# Tuning an antibody against SepF

The target is the cell division protein SepF: MKKQAIEPTPTTPVISLQSVQKSSKVILVEPRAYAEAQDIAEHLKNKRSVVVNLQRIERDQGFRIIDFLSGTVYALGGDIQRVGTDIFLCAPENVEVAGSITEFISE

The starting antibody Fv, with each chain numbered sequentially: VH: EVKLQESGPSLVKPSQTLSLTCSVTGDSITAGFWSWIRQFPGNRLEYMGFVTHFGDTAYNPSLKSRISITRDTSKNQYYLDLNSVTTEDTAVYYCANLHGDYWGQGTTVTVSS VL: DIELTQSPATLSVTPGNSVSISCRASQSLVHPLGMQRLFWYQQKSHESPRLLIKYADRRESGIPSRFSGSGSGTDFTLSINSVETEDLAVYFCQQSRGFLYTFGGGTKLEIK

Co-folded model of the target and the binder:
Amino acid sequence: MKKQAIEPTPTTPVISLQSVQKSSKVILVEPRAYAEAQDIAEHLKNKRSVVVNLQRIERDQGFRIIDFLSGTVYALGGDIQRVGTDIFLCAPENVEVAGSITEFISE
Amino acid sequence: EVKLQESGPSLVKPSQTLSLTCSVTGDSITAGFWSWIRQFPGNRLEYMGFVTHFGDTAYNPSLKSRISITRDTSKNQYYLDLNSVTTEDTAVYYCANLHGDYWGQGTTVTVSS
Amino acid sequence: DIELTQSPATLSVTPGNSVSISCRASQSLVHPLGMQRLFWYQQKSHESPRLLIKYADRRESGIPSRFSGSGSGTDFTLSINSVETEDLAVYFCQQSRGFLYTFGGGTKLEIK
Repeated sequence: MKKQAIEPTPTTPVISLQSVQKSSKVILVEPRAYAEAQDIAEHLKNKRSVVVNLQRIERDQGFRIIDFLSGTVYALGGDIQRVGTDIFLCAPENVEVAGSITEFISE
Repeated sequence: EVKLQESGPSLVKPSQTLSLTCSVTGDSITAGFWSWIRQFPGNRLEYMGFVTHFGDTAYNPSLKSRISITRDTSKNQYYLDLNSVTTEDTAVYYCANLHGDYWGQGTTVTVSS
Repeated sequence: DIELTQSPATLSVTPGNSVSISCRASQSLVHPLGMQRLFWYQQKSHESPRLLIKYADRRESGIPSRFSGSGSGTDFTLSINSVETEDLAVYFCQQSRGFLYTFGGGTKLEIK
């Protein structure tokens, strides 16, 4: 099933306080409809970063999502940048994104 | 099919508040910029501002705090309040969401004594 | 805010001829995430505006191929090839690069 960071022995049950305290989540989403953009915005309001894959949505709807998220990060103090073909990283306030991804070569 | 429909008075006296309602049918008010746009005699369009599903707003500075745009997601409606109107506020008022190319039919508001 | 200047204010054209409408922005409309935030609308008498062109050069679904958009940065053009009588309208450019959207002053297309 999941990554096996914990061995399932009958005598060694653990819930790591370290993993709870380090729960800085990056959410991965692949929206199929424009309405899903508000779920993405809720993650940002809750200080979670989101990687948004717009490759599976009609292109113009993807641009609508980007325009809404750009306004959202402006209002919340976050940032949004392109990290691949139709793939974007939305970072909340106080998350700094360093570096840049080279644009792909297109015909 | 998403439809936007403006409602409210067609005649407002100077110094009063113009209050309009936009009713959205065919889908819920979702992510996007739910906007008010007006068109003056002579065709000039002026973007007045927007509200988001979360209640965030941005307003045209030319309206100088006279404007308030609010929403009620439970009624699937959003609203325009424009205070202290003058005859220069006479226009056709549209509710709109430009990214989805949704425009209401427009409602003519005349400001006159 | 970002000012859009349209020219000309009025065009008169014989059906079958082609026209171009210019829109100049006071700032670049290229968005950091790509694509230019310039849109073209058509408004016929007693109707709401109708979207023709998205992102400077992408025709909206259902719009005839005689309409096209071009340009980049601050200078944009709407072209109508082989104008038809039904194209009688006012045409507006609109920008969404900033959060205060603005419109051009409009171009009235008259058919001779």

All structures and changes in binding here are computed predictions, unconfirmed by measurement.

## The light-chain loops and heavy-chain CDR-H2

The first trial combines light-chain L33V, R37K and Y55L. L33 rests on the target's I66, I80, Q81 and F88. R37 forms a salt bridge with target D67, while Y55 hydrogen-bonds to D67 and touches F63. Against the starting design, the variant loses heavily on predicted affinity. No reliable pose emerges, so no single swap can be blamed.

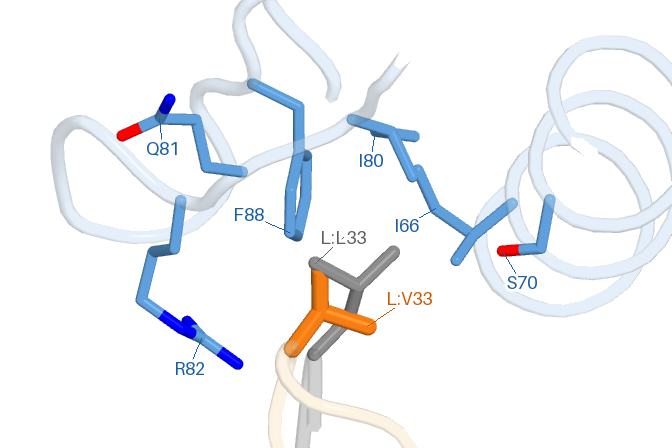
Light-chain L33V near target I66, I80 and F88, with the old side chain gray, the new one orange and target residues blue. The close-ups each come from a single predicted structure, whose polar contacts are dashed; the text goes by what most predictions agree on, which may be fewer bonds.

Next come heavy-chain H53Q and D56I with light-chain H31Y. H53 lies against target Q38, while D56 and H31 only graze target A75 and S70, respectively. The predicted effect on affinity is strongly beneficial, and this becomes the working design. In a shifted pose, Q53 just brushes Q38, I56 meets target A41, K45 and L76, and Y31 covers target I66 and hydrogen-bonds to S70. Burying more nonpolar surface probably helps, though the swaps share the credit.

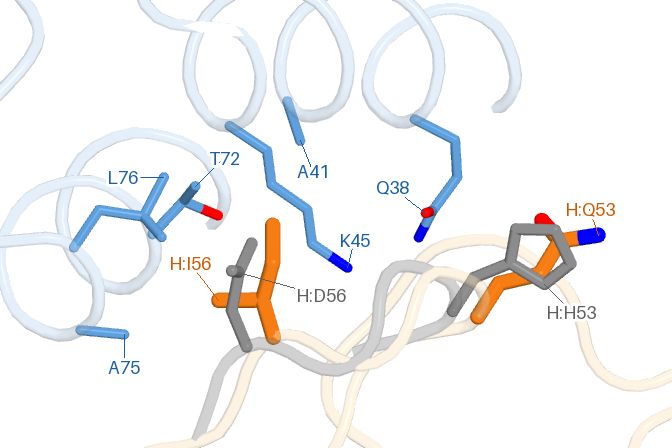
Heavy-chain D56I and H53Q near target Q38, A41, K45 and L76, with the old binder laid onto the new pose.

Heavy-chain G55K and A58S then join light-chain Y31F. G55 has no steady contact, A58 sits against target Y74 and A75, and Y31 holds I66 and S70. The computed outcome is sharply negative for binding, with no trustworthy pose. Losing glycine's flexibility or adding a hydroxyl to a nonpolar contact could each be responsible.

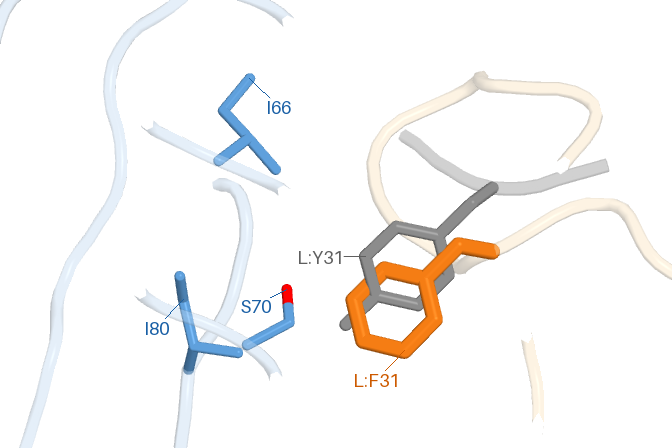
Light-chain Y31F beside target I66, S70 and I80.

Light-chain Y31F returns with R37T and R59L on the same chain. Y31 hydrogen-bonds to target S70, R37 pairs with target D67, and R59 has no regular partner. This variant is predicted to bind about as tightly as the working design, which stays. F31 still covers target I66 and S70, while T37 and L59 make no lasting contact. Light-chain S96 gains a hydrogen bond to D67, perhaps offsetting the lost salt bridge.

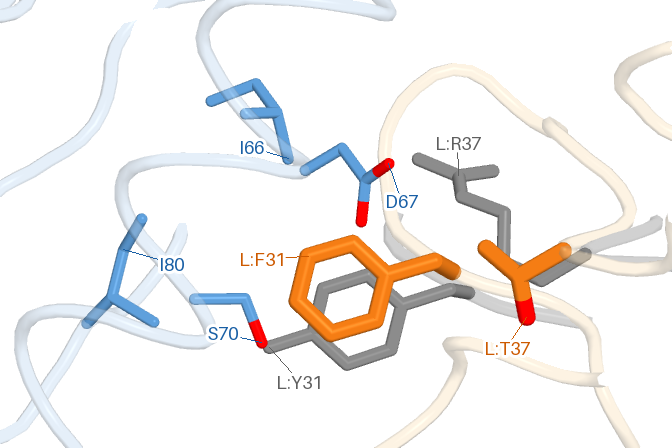
Light-chain Y31F and R37T near target I66, D67 and S70.

The next swaps are light-chain M35L, Y55R and R58I. M35 and Y55 both touch target F63, Y55 also hydrogen-bonds to target D67, and R58 pairs with target D60. Against the working design, predicted affinity falls steeply. L35 and R55 still reach F63, and R55 takes over the D60 salt bridge as I58 loses contact. Position 55 no longer bonds to D67, one plausible cost among the three changes.

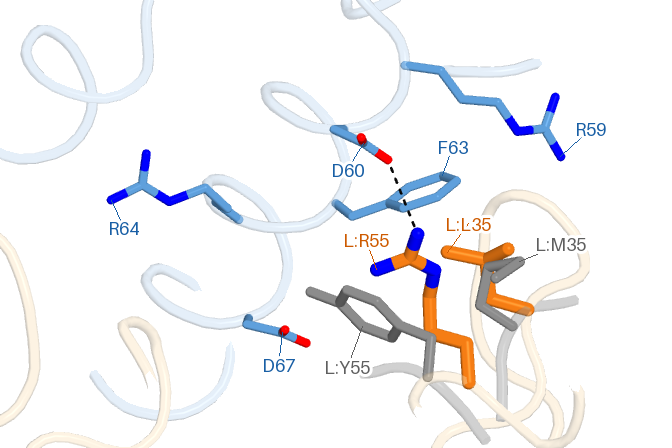
Light-chain Y55R and M35L near target D60, F63 and D67.

## Around the target's Y74

Heavy-chain A58V enlarges the alanine lying against target Y74 and A75. The expected effect on affinity is severely detrimental. Valine keeps Y74 but loses A75, and the pose shifts, separating heavy-chain T52 from target F68 and heavy-chain I56 from target K45. The site seems too tight for a branched side chain.

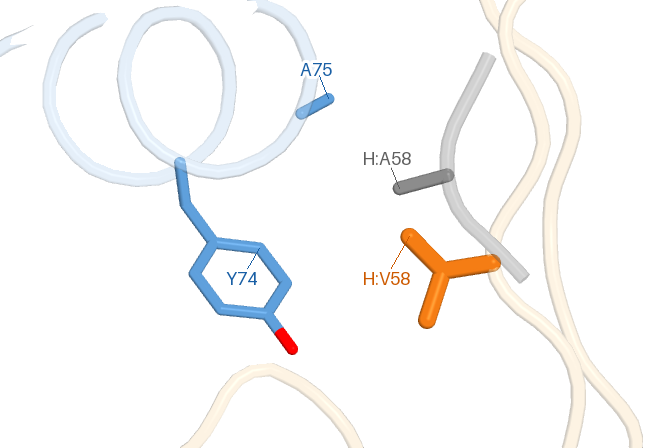
Heavy-chain A58V beside target Y74 and A75.

Light-chain R37I, F99L and Y101F follow. R37 pairs with target D67, F99 leans on target Y74, and Y101 skims target D67 and G71. The computed result is far worse for binding, and no dependable pose is found. Removing a charge, an aromatic ring and a hydroxyl at once leaves the cause unresolved.

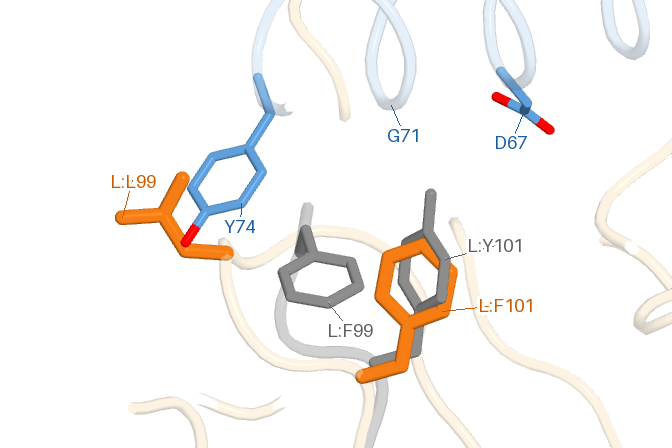
Light-chain F99L and Y101F near target D67, G71 and Y74, with the variant laid onto the earlier pose.

## CDR-L1 and the target's I66, I80 and F88

Light-chain P32L replaces a proline that touches target F88. The variant is predicted to bind more tightly and becomes the working design. Leucine reaches target I66 and I80 as well as F88, and light-chain L33 also gains I66. The longer side chain probably fills this hydrophobic patch between helix and sheet more completely. Elsewhere, heavy-chain F50 settles onto target G71.

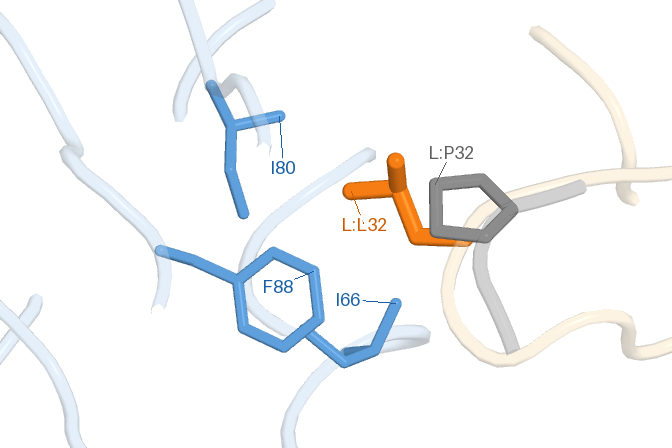
Light-chain P32L against target I66, I80 and F88.

Heavy-chain F50N is then tried with light-chain Y31F and L32P. F50 covers target G71, Y31 meets target I66 and S70, and L32 fills the patch just described. The variant loses badly on predicted affinity and yields no credible pose. Restoring proline presumably gives back the previous gain, and asparagine may be a poor cover for G71.

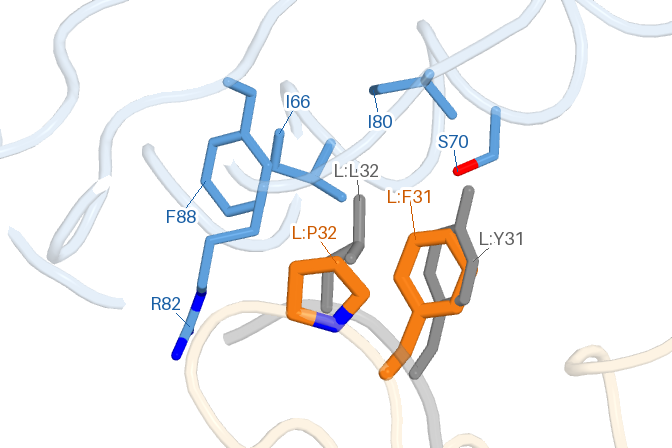
Light-chain L32P and Y31F near target I66, S70, I80 and F88.

## CDR-H3

Heavy-chain H99L replaces a histidine in only marginal contact with target D67. No effect on affinity is expected, so histidine stays. Leucine picks up target F68, but light-chain M35 loses target I66 and light-chain R37 loses a hydrogen bond to target S70. These changes may cancel out.

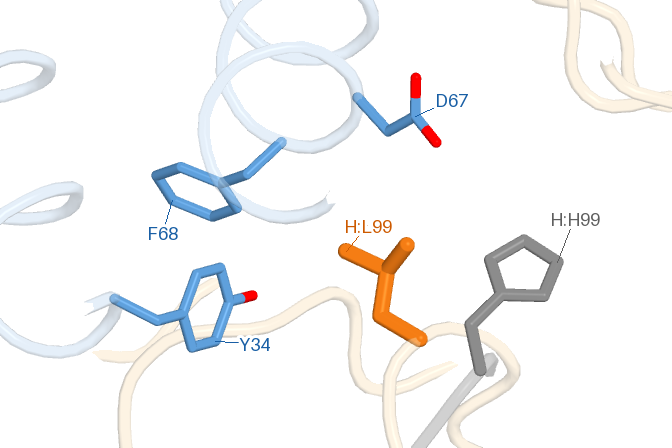
Heavy-chain H99L near target Y34, D67 and F68.

Next door, heavy-chain G100E adds a side chain where glycine makes no steady contact. The computed outcome is positive for binding, and this becomes the working design. Glutamate forms a salt bridge with target R64. That charge pairing appears to outweigh a few light-chain contacts lost with target I66, D67 and S70.

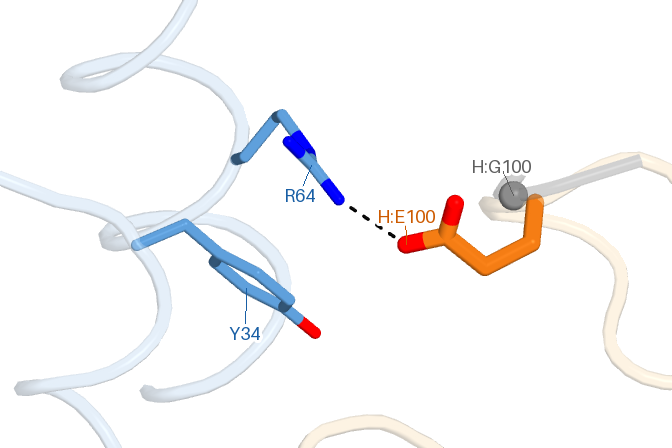
Heavy-chain G100E near target R64 and Y34.

## CDR-H1 and the target's Y34 and Q38

Heavy-chain A31K changes an alanine nestled against target Y34 and Q38. The variant is predicted to bind less tightly than the working design. Lysine loses Y34 and scarcely reaches Q38, and the backbone hydrogen bond from heavy-chain G32 to Y34 disappears. A long, charged side chain likely keeps the loop from sitting close.

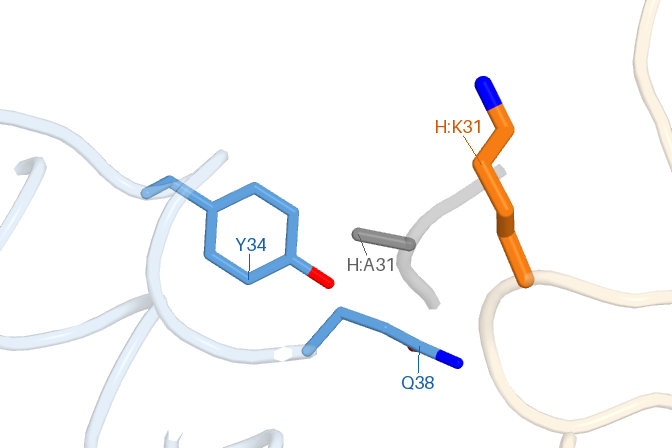
Heavy-chain A31K beside target Y34 and Q38.

Heavy-chain G32H and F54Y come with light-chain Y31S. The backbones of G32 and F54 hydrogen-bond to target Y34 and K45, respectively, F54 also touches target Q38, and Y31 covers target I66 and S70. Against the working design, the variant loses a great deal of predicted affinity, and its pose is uncertain. Crowding on the heavy-chain side and a missing ring on the light-chain side are both possible causes.

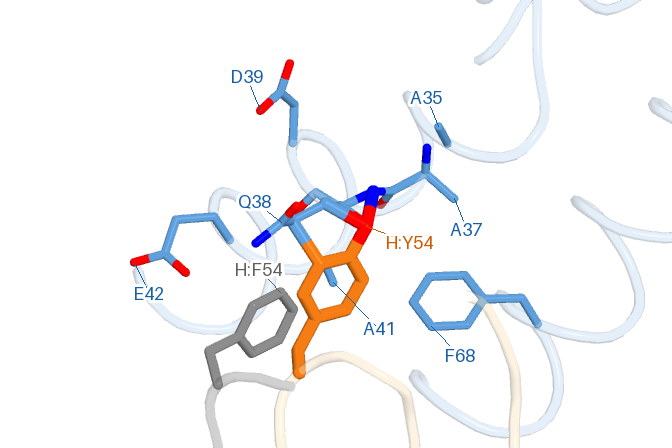
Heavy-chain F54Y near target Q38, A41 and E42.

## Light-chain CDR-L2 and CDR-L3, and heavy-chain CDR-H2

Light-chain R59L is now tested alone, at a position with no stable target contact. The predicted effect on affinity is negligible, and arginine stays. Leucine finds no partner either, which suggests this position lies outside the interface.

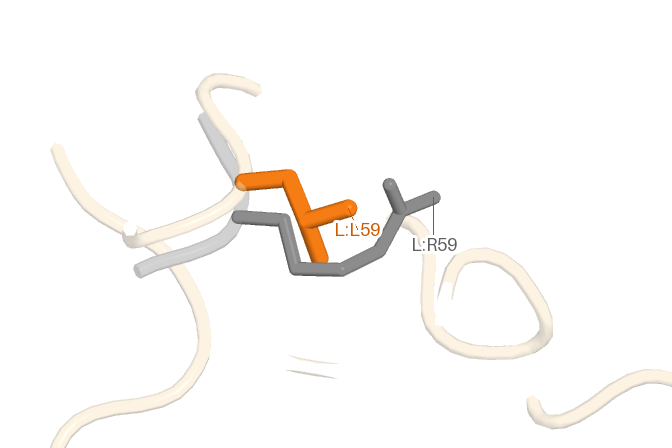
Light-chain R59L, with no target residue close enough to draw.

Light-chain F99Q replaces the ring resting on target Y74. The computed outcome is negative for binding. Glutamine still touches Y74, while heavy-chain F50 trades target G71 for A75. A flexible polar amide probably complements the tyrosine less well than an aromatic ring does.

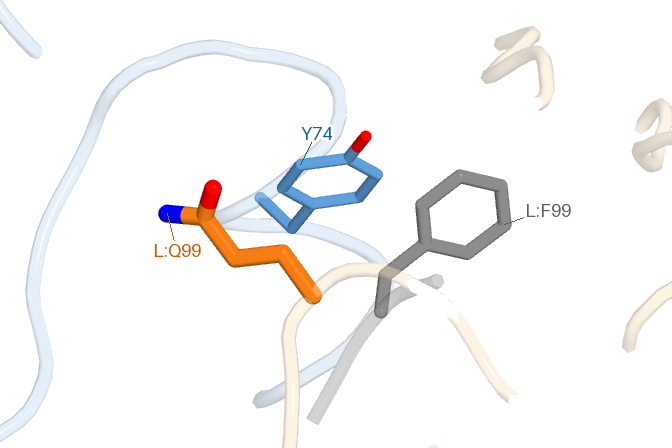
Light-chain F99Q beside target Y74.

Heavy-chain I56N changes the isoleucine lying against target K45 and L76. This variant is expected to bind less tightly than the working design. Asparagine keeps L76 but loses K45, and heavy-chain A31 and G32 lose their hold on target Y34. Isoleucine likely suits both the leucine and the hydrocarbon stem of the lysine better.

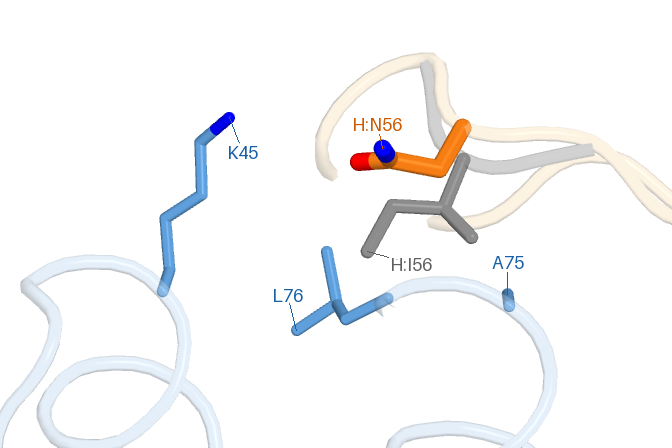
Heavy-chain I56N near target K45, A75 and L76, with the old binder laid onto the new pose.

## What SepF wants from a binder

The best design carries heavy-chain H53Q, D56I and G100E with light-chain H31Y and P32L. It is predicted to bind far more tightly than the start, with a confidently modelled interface.

Its sequence is: VH: EVKLQESGPSLVKPSQTLSLTCSVTGDSITAGFWSWIRQFPGNRLEYMGFVTQFGITAYNPSLKSRISITRDTSKNQYYLDLNSVTTEDTAVYYCANLHEDYWGQGTTVTVSS VL: DIELTQSPATLSVTPGNSVSISCRASQSLVYLLGMQRLFWYQQKSHESPRLLIKYADRRESGIPSRFSGSGSGTDFTLSINSVETEDLAVYFCQQSRGFLYTFGGGTKLEIK

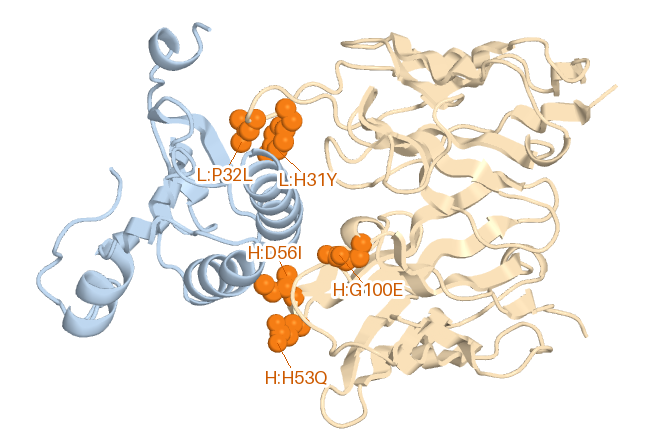
The final complex, with the target pale blue, the binder pale orange and side chains that differ from the start as orange spheres.

The predictions favor nonpolar side chains at three sites: light-chain L32 on target I66, I80 and F88, heavy-chain I56 on target K45 and L76, and light-chain F99 on target Y74. They also favor an acid at heavy-chain 100 to meet target R64.

Evidence from combined swaps is less direct. It supports a ring at light-chain 31 over target I66 and S70, and keeping light-chain Y55 and R58 opposite target D67 and D60. Light-chain R37 can be replaced in at least one combination, while light-chain 59 and heavy-chain 99 each accept leucine.

The predictions argue against polar amides at heavy-chain 56 and light-chain 99, and against added bulk at heavy-chain 31 and 58, where alanine appears to let the antibody sit close to the target's helices.